# Refining a minibinder against PotA

The target was the bacterial spermidine/putrescine import ATP-binding protein PotA.

Target sequence: MAAVELHSVSKQFGKVWAARNVSLSVNPGEFLSLLGPSGCGKTTTLRLIAGFEQATAGHVYIAGEDVTDRPAFKRNIGMVFQHYALFPHMTVHQNVAFGLRMRGVPKSEIDARVARVLALVRLSGLEDRYHRQLSGGQQQRVALARALVIEPQVLLLDEPLSNLDAKLREEMRVELKQIQQQIGITTVFVTHDQEEALTLSDRVVVMNHGEIVQQGSPIEVYERPAHSFVAGFIGQSNLFRGHVVGQEDGLTRVRAESGLSVLARTDPPVAPGSRVLVVIKQSRVRIGASDAASNVFTASLEFVNYLGPTVQYLCKVGEARLAASLSNETGAPAFRPGERVILSWRPEDCLLLKE

Starting binder: DPEEAYKILEKLFDKYDMEKVNDFLQIVKIYLDEGKKSFDEVMEIVEKQKELSKFVKENLSEEKLERLKKAYEKGDIEEFQLAFYKELLK

The two are predicted to dock like this:
């Protein structure tokens, strides 16, 4: 039995469909992320699960019960908002205890449960602090504790890390996953940050224009995009259109519209004449000689983007433009604009999406 | 003042079903923070939910709603929350 189910759920605001025919199942104990660009429907979908928005059509189930018309407070959910973390007039203890108090839990049990969840989120000792006395990371930990202390059926996270600096965000990502795994809570996580979705999730759901475009494990969605939108949205890839010319030595040859001719390993082979989108991750393009590559091109280097851990090289091959993203092993770019370089990649690193 | 605000909250716990109070407040805060919907549009969302619609009808007169609309338009979440609590205690 799924912990959360959406059955053909739609939401219309005026003439705009913010969510359209969304069907989704979340397994008990699963960490599922909704990922997509601004306006894709991910936040609306989360609010429909929570009961802060009413579905225009379709049904929402939590733990097998139809909750479509049930108010949020009757859905047994815990929620963490992007910009709304604390009740400003309450201490940490009072903030975390609030949901237990609303449920009439005896004070002695409240104190014990609050102490336990504060230890879980590493806030022991801060019980008497107010909002203004906490760092942004501490405020997010209080919000998480408040959501968890009631022992909800489902934890709903609405971009919970977006207000944190990069270092603290990384630390909180690790901790959030560890907490979720430790208590085994079913989690739905909304983010626009691909790194968060790929590192935290058991399953990633990519949304666009109010619809689910693809879902699967982080590896599946990243390594095997099934839709041109996903291929262009997830990661950093070279994308170009072309058609299949034929087969050569067990490899599929594609002629790009730019004139570039590439070899891809496909199984099964793709039929000649098929129109395809070629997808090559920038990290799979090498600069320099490669013994294993069947795709080898002389290019001129046009631009270097120093990104710190990696360096991105924007290159031109005839009329085609290609990027390579290499590890920054020496602390400086290995190549300069204007240089003639050899680009190479393996046929296994060419993904072909039929158009 | 934290102590005065807490006394207001204690009175609310004595008079109201705080699950409904909190649920209403959470909806308004979400959209106030987002900054894309008017108070009237948010109230349409609230009133589509049967239990919250009943709560609003029973506890928030047109005059109270008009004052809350003005508080909403100021755009301060904390200020709205306090205004809402005070309206419920009048």
């Amino acid at each position: 039995m799924a912990a959360v189910e959406l059955h053909s759920v739609s939401k219309q605001f005026g003439k705009v469909w913010a969510a359209r025919n969304v069907s989704l199942s979340v397994n008990p104990g699963e960490f599922l992320s909704l990922l997509g660009p601004s306006g894709c429907g991910k936040t609306t979908t989360l609010r429909l699960i929570a009961g802060f928005e009413q579905a225009t059509a379709g049904h929402v189930y939590i733990a097998g019960e139809d909750v479509t018309d049930r108010p949020a407070f009757k859905r047994n959910i815990g929620m963490v908002f992007q910009h709304y973390a604390l009740f400003p007039h309450m201490t940490v203890h009072q903030n975390v205890a609030f949901g237990l108090r609303m449920r009439g839990v005896p004070k002695s049990e409240i104190d014990a449960r609050v102490a336990r969840v504060l230890a879980l989120v590493r806030l022991s000792g801060l019980e008497d602090r107010y909002h203004r006395q906490l760092s942004g990371g501490q405020q997010q930990r209080v919000a998480l504790a408040r959501a968890l202390v009631i022992e909800p059926q489902v934890l709903l996270l609405d971009e919970p890390l977006s207000n944190l600096d990069a270092k603290l965000r990384e630390e909180m990502r690790v901790e959030l996953k560890q907490i979720q795994q430790q208590i085994g809570i079913t989690t739905v996580f909304v983010t626009h940050d691909q790194e968060e979705a790929l590192t935290l999730s058991d399953r990633v759901v990519v949304m666009n224009h109010g619809e689910i475009v693809q879902q699967g494990s982080p590896i599946e969605v990243y390594e095997r995009p099934a839709h041109s939108f996903v291929a262009g949205f997830i990661g950093q890839s070279n994308l170009f259109r072309g058609h299949v010319v034929g087969q050569e030595d067990g490899l599929t040859r594609v002629r790009a519209e730019s004139g570039l001719s590439v070899l891809a390993r496909t199984d099964p082979p793709v039929a000649p004449g098929s129109r395809v989108l070629v997808v090559i991750k920038q990290s799979r393009v090498r600069i320099g000689a490669s013994d294993a590559a069947s795709n080898v091109f002389t290019a001129s280097l046009e631009f270097v983007n120093y990104l710190g851990p990696t360096v991105q090289y924007l290159c031109k091959v005839g009329e085609a433009r290609l990027a390579a993203s290499l590890s920054n092993e020496t602390g400086a770019p290995a190549f300069r604009p204007g240089e003639r370089v050899i680009l190479s990649w393996r046929p296994e690193d060419c993904l072909l999406l039929k158009e | 003042d934290p102590e005065e605000a807490y006394k207001i909250l204690e009175k609310l716990f004595d008079k109201y079903d705080m699950e409904k109070v909190n649920d209403f407040l959470q909806i308004v805060k979400i959209y106030l923070d987002e900054g894309k919907k008017s108070f009237d549009e948010v109230m349409e969302i609230v009133e589509k939910q049967k239990e919250l619609s009943k709560f609003v009808k029973e506890n928030l007169s047109e005059e109270k709603l008009e004052r809350l609309k003005k508080a909403y338009e100021k755009g301060d979440i904390e200020e709205f929350q306090l205004a809402f609590y005070k309206e419920l205690l009048k």

All structures, and all verdicts on whether binding rose, fell or held, came from computation rather than measurement.

## Helix 2 and its neighbors

The first step combined E19I and K48R, which were predicted to weaken binding. Ile19 lay against the target's Phe73 and Met102, as glutamate had, and Arg48 still put a positive charge beside the target's Lys11. Meanwhile, the binder's Asp23 lost a hydrogen bond to the target's backbone, and its Lys20 and Ile45 lost packing. The starting design remained the reference, the best so far.

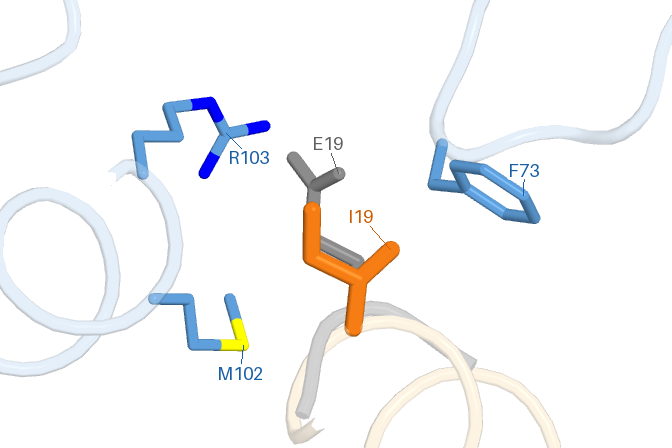
E19I near the target's Phe73, Met102 and Arg103, with the old side chain gray, the new one orange and target residues blue. Throughout, dashed lines are the polar contacts of just the one model drawn; some don't hold up in repeat predictions, and the text doesn't count them.

With I27L and I30V, predicted affinity fell sharply. In the reference, both helix 2 isoleucines rested on the target's Phe52, and Ile30 also reached its Phe81. The variant could not be placed reliably on the target, so its contacts offered no explanation.

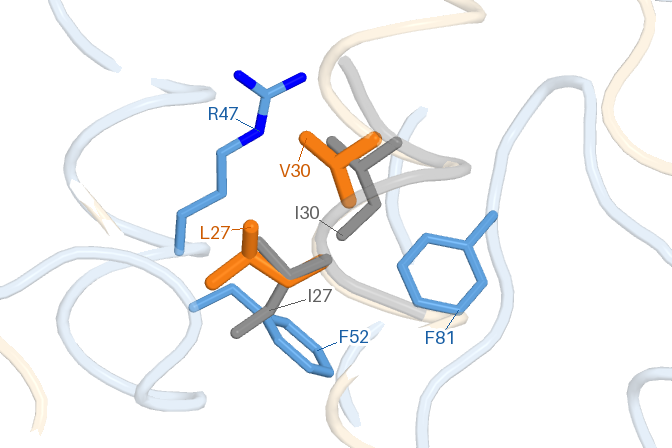
I27L and I30V, overlaid on the earlier design's pose, with the target's Arg47, Phe52 and Phe81.

N22Y with K29L was likely an improvement, and this design became the reference. Asn22 had touched the target's Phe98 and Met102; tyrosine kept both and added Leu86 and Phe87. Leu29 only grazed the target's Tyr84, where lysine had packed. An aromatic ring filling a hydrophobic patch was the plausible cause, though the mutations were not tested separately.

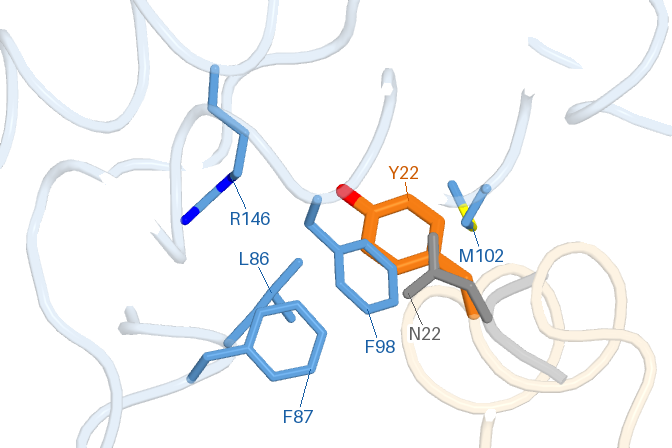
N22Y among the target's Leu86, Phe87, Phe98, Met102 and Arg146.

The modeled complex suggested that E19F, K48E and I77K tightened binding, and all three were carried forward. Phe19 extended its position's contacts with the target's Phe73 and Met102 to Arg103. Glu48 replaced a like-charge pairing with a salt bridge to the target's Lys11. On helix 6, Lys77 gave up isoleucine's packing on the target's Tyr84 and just brushed His83. The larger surface and the charge reversal may each have helped.

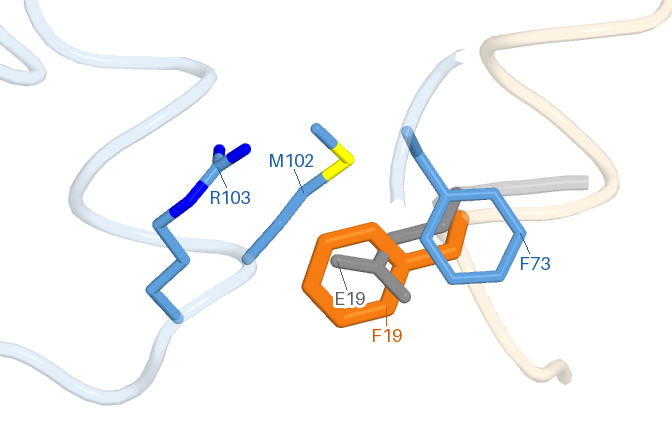
E19F beside the target's Phe73, Met102 and Arg103.

F19W and E48Q were predicted to leave binding about the same, so the reference stood. Trp19 stayed on the target's Phe73 but traded Met102 and Arg103 for Pro71 and Lys74, while the binder's Glu51 lost its salt bridge to that lysine. Gln48 hydrogen-bonded to the target's Lys11 and packed on Gln54, suggesting that a neutral partner could stand in for the acid.

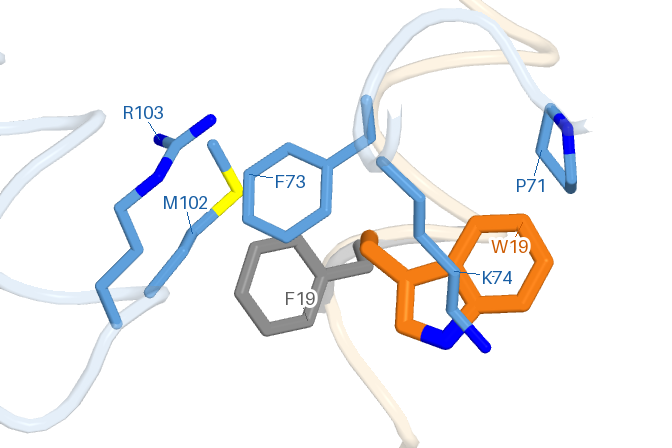
F19W with the target's Pro71, Phe73, Lys74, Met102 and Arg103.

## Helices 1 and 6 and the target's aromatic patches

When the binder carried A5Q, F13N and E78W, its computed affinity dropped steeply. Gln5 met the target's His89 as alanine had, but the small, polar Asn13 abandoned the target's Phe98, Arg101 and Met102. Trp78 kept the target's Pro88 while losing glutamate's contacts with His89 and salt bridge to Arg132. Either the lost ring or the lost charge could have been costly.

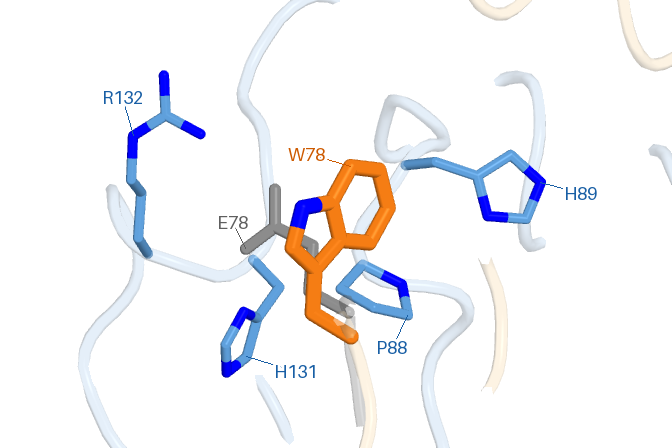
E78W near the target's Pro88, His89, His131 and Arg132.

F13Y, D23F and E48G together were likely a major setback. Of phenylalanine's partners on the target, Tyr13 retained only Arg101. Phe23 spread over the target's Phe52, Pro71, Ala72 and Phe73, but could not make aspartate's hydrogen bond to the Phe73 backbone. Gly48 forfeited the salt bridge to the target's Lys11. The extra packing apparently did not repay these losses.

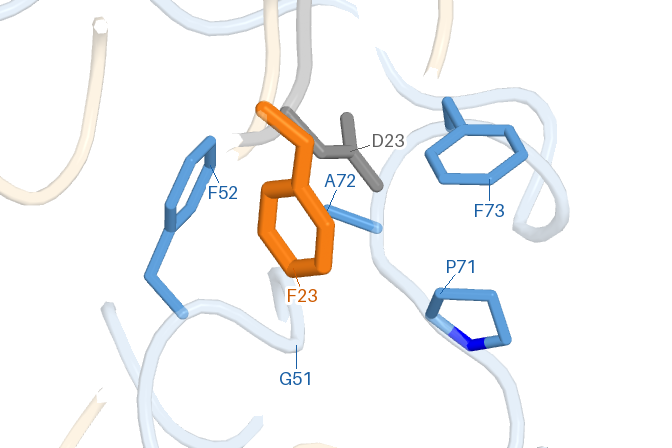
D23F against the target's Gly51, Phe52, Pro71, Ala72 and Phe73.

## Around the far end of helix 2

In the model, E3K, I30M and D33A tightened binding, giving a new reference. Met30 kept isoleucine's contacts with the target's Phe52 and Phe81 and also reached Arg47, as a longer, flexible side chain could. Ala33 still rested on the target's His83 without aspartate's charge, and Lys3 skimmed the target's Tyr130, where glutamate had made no lasting contact. The binder's Gln81 also gained a hydrogen bond to the target's His89, so the credit could not be assigned to one mutation.

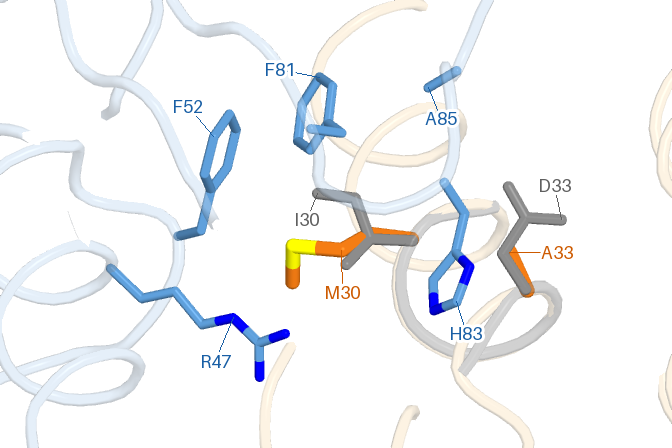
I30M and D33A with the target's Arg47, Phe52, Phe81, His83 and Ala85.

On the next prediction, Q49S and S53A made little difference to binding and were not kept. Ser49, in a loop, lost glutamine's hydrogen bond to the backbone of the target's Gly51. Binder position 53 had no stable contact before or after. The bond may have been dispensable, or offset by new packing from the binder's Lys20 and Asp23.

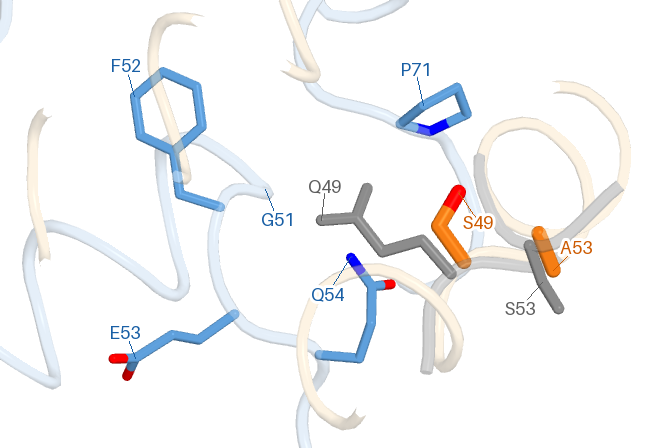
Q49S and S53A with the target's Gly51, Phe52, Glu53, Gln54 and Pro71.

With M30V, A33S and E34N, expected affinity fell a long way. The shorter Val30 no longer reached the target's Phe52, and neutral Asn34 lost glutamate's salt bridge to the target's Arg47. Ser33 stayed on the target's His83. Both designs containing Val30 had thus fared much worse, hinting that valine was too small, although it never came alone.

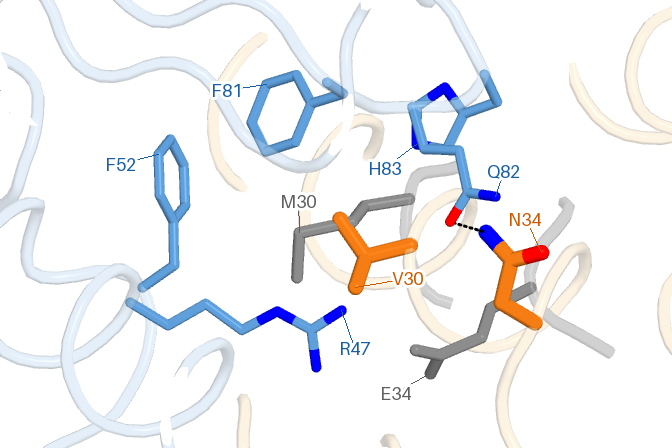
M30V and E34N near the target's Arg47, Phe52, Phe81, Gln82 and His83.

## The target's Glu53, His89 and Arg101

F13Y with Y31G was likely a setback. Tyr13 packed on the target's Phe98 and Arg101 but missed Met102, perhaps because its hydroxyl suited that nonpolar spot poorly. On helix 2, Gly31 removed the tyrosine that had both packed on and hydrogen-bonded to the target's Glu53.

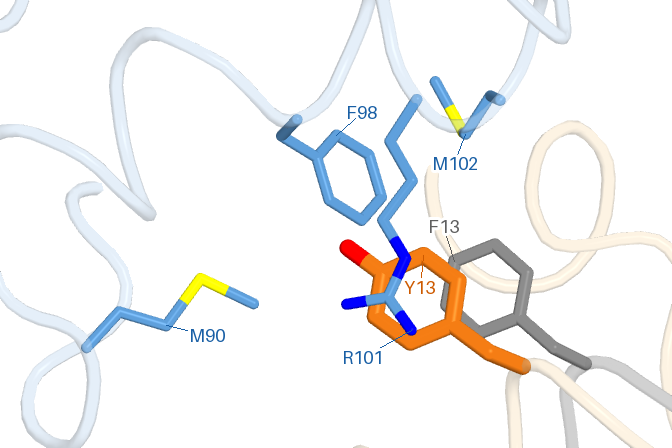
F13Y beside the target's Met90, Phe98, Arg101 and Met102.

The modeled complex indicated that Y6F, L9Y and F13L, all on helix 1, loosened binding. Lacking a hydroxyl, Phe6 lost the hydrogen bond to the target's Arg101, and it also left His89. Tyr9 settled onto the target's His89, Met90 and Phe98, which leucine had only skirted, but Leu13 kept just a faint contact with the target's Arg101. As with every replacement of the binder's Phe13, its Tyr22 also slipped off the target's Met102, suggesting that the two rings worked together.

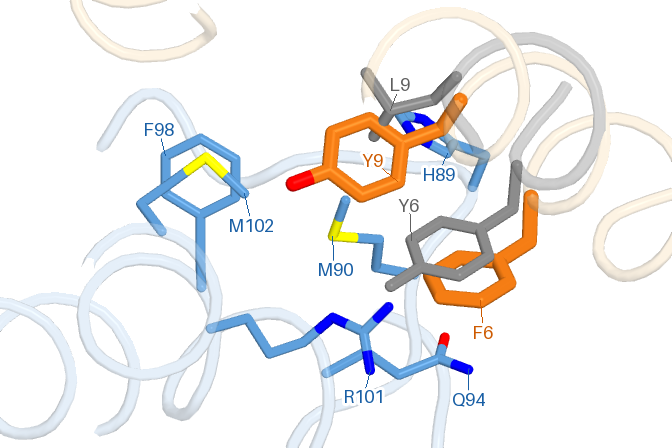
Y6F and L9Y with the target's His89, Met90, Gln94, Phe98, Arg101 and Met102.

E10D, K20L and Y85L were predicted to leave binding essentially unchanged, and the reference was retained. Asp10, though shorter than glutamate, preserved the salt bridge to the target's Arg101. Leu20 packed on the target's Phe73 more fully than lysine, while Leu85 surrendered tyrosine's hydrogen bond and most of its contact with the target's His89. Gains and losses may have canceled.

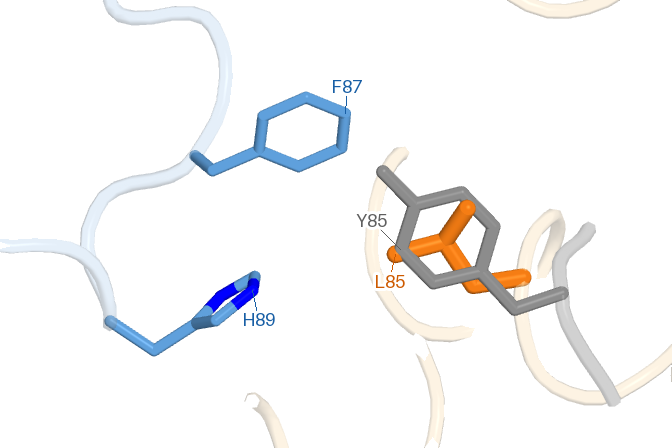
Y85L near the target's Phe87 and His89.

Given D23I and Y31N, the binder's predicted affinity fell markedly. Ile23 packed on the target's Phe52, Ala72 and Phe73 but, like phenylalanine earlier, lost the backbone hydrogen bond. Asn31 let go of the target's Glu53 and only brushed Arg47. Each mutation removed a hydrogen bond, and either might have mattered more.

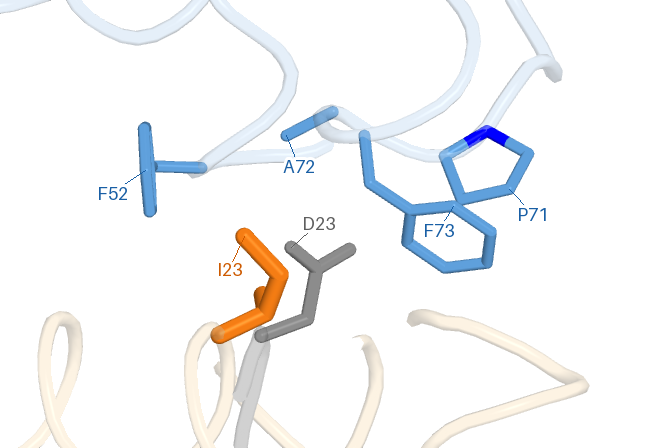
D23I against the target's Phe52, Pro71, Ala72 and Phe73.

## The whole interface

The best design was the reference set in the eighth step, carrying E3K, E19F, N22Y, K29L, I30M, D33A, K48E and I77K. It had a confidently modeled interface and was predicted to bind far better than the start.

Final binder: DPKEAYKILEKLFDKYDMFKVYDFLQIVLMYLAEGKKSFDEVMEIVEEQKELSKFVKENLSEEKLERLKKAYEKGDKEEFQLAFYKELLK

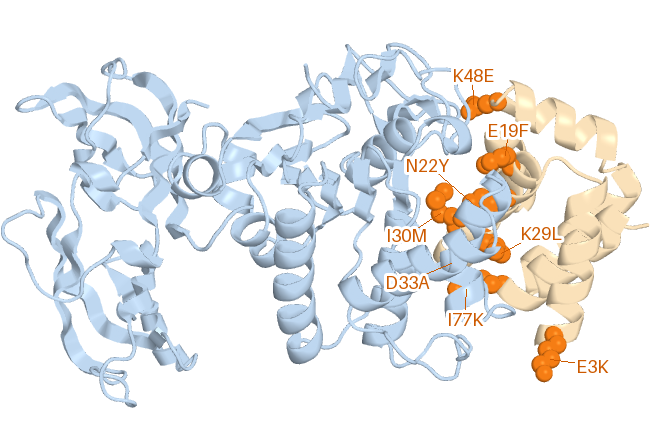
The final complex, with the target pale blue, the binder pale orange and side chains that differ from the start as orange spheres.

Because mutations always came in groups, each preference was an inference. The predictions favored aromatic side chains around the target's Phe73, Phe87, Phe98 and Met102: phenylalanine at binder position 13, tyrosine at 22, and phenylalanine or tryptophan at 19. They favored a long hydrophobic residue, Met30, against the target's Phe52 and Phe81.

They also favored matched polar partners. Binder acids at 10 and 34 faced the target's Arg101 and Arg47, and glutamate or glutamine at 48 faced its Lys11. The binder's Tyr6, Asp23 and Tyr31 supplied hydrogen bonds to the target's Arg101, Phe73 backbone and Glu53, respectively. Binder positions 20, 49, 53 and 85 appeared more forgiving.

The predictions argued against replacing the binder's Phe13, shrinking its position 30 to valine, stripping away Tyr31 or the charge at 34, and placing a positive charge at 48. Nor did they favor hydrophobic replacements for the binder's Asp23 or Glu78, where a larger side chain came at the cost of a specific polar bond.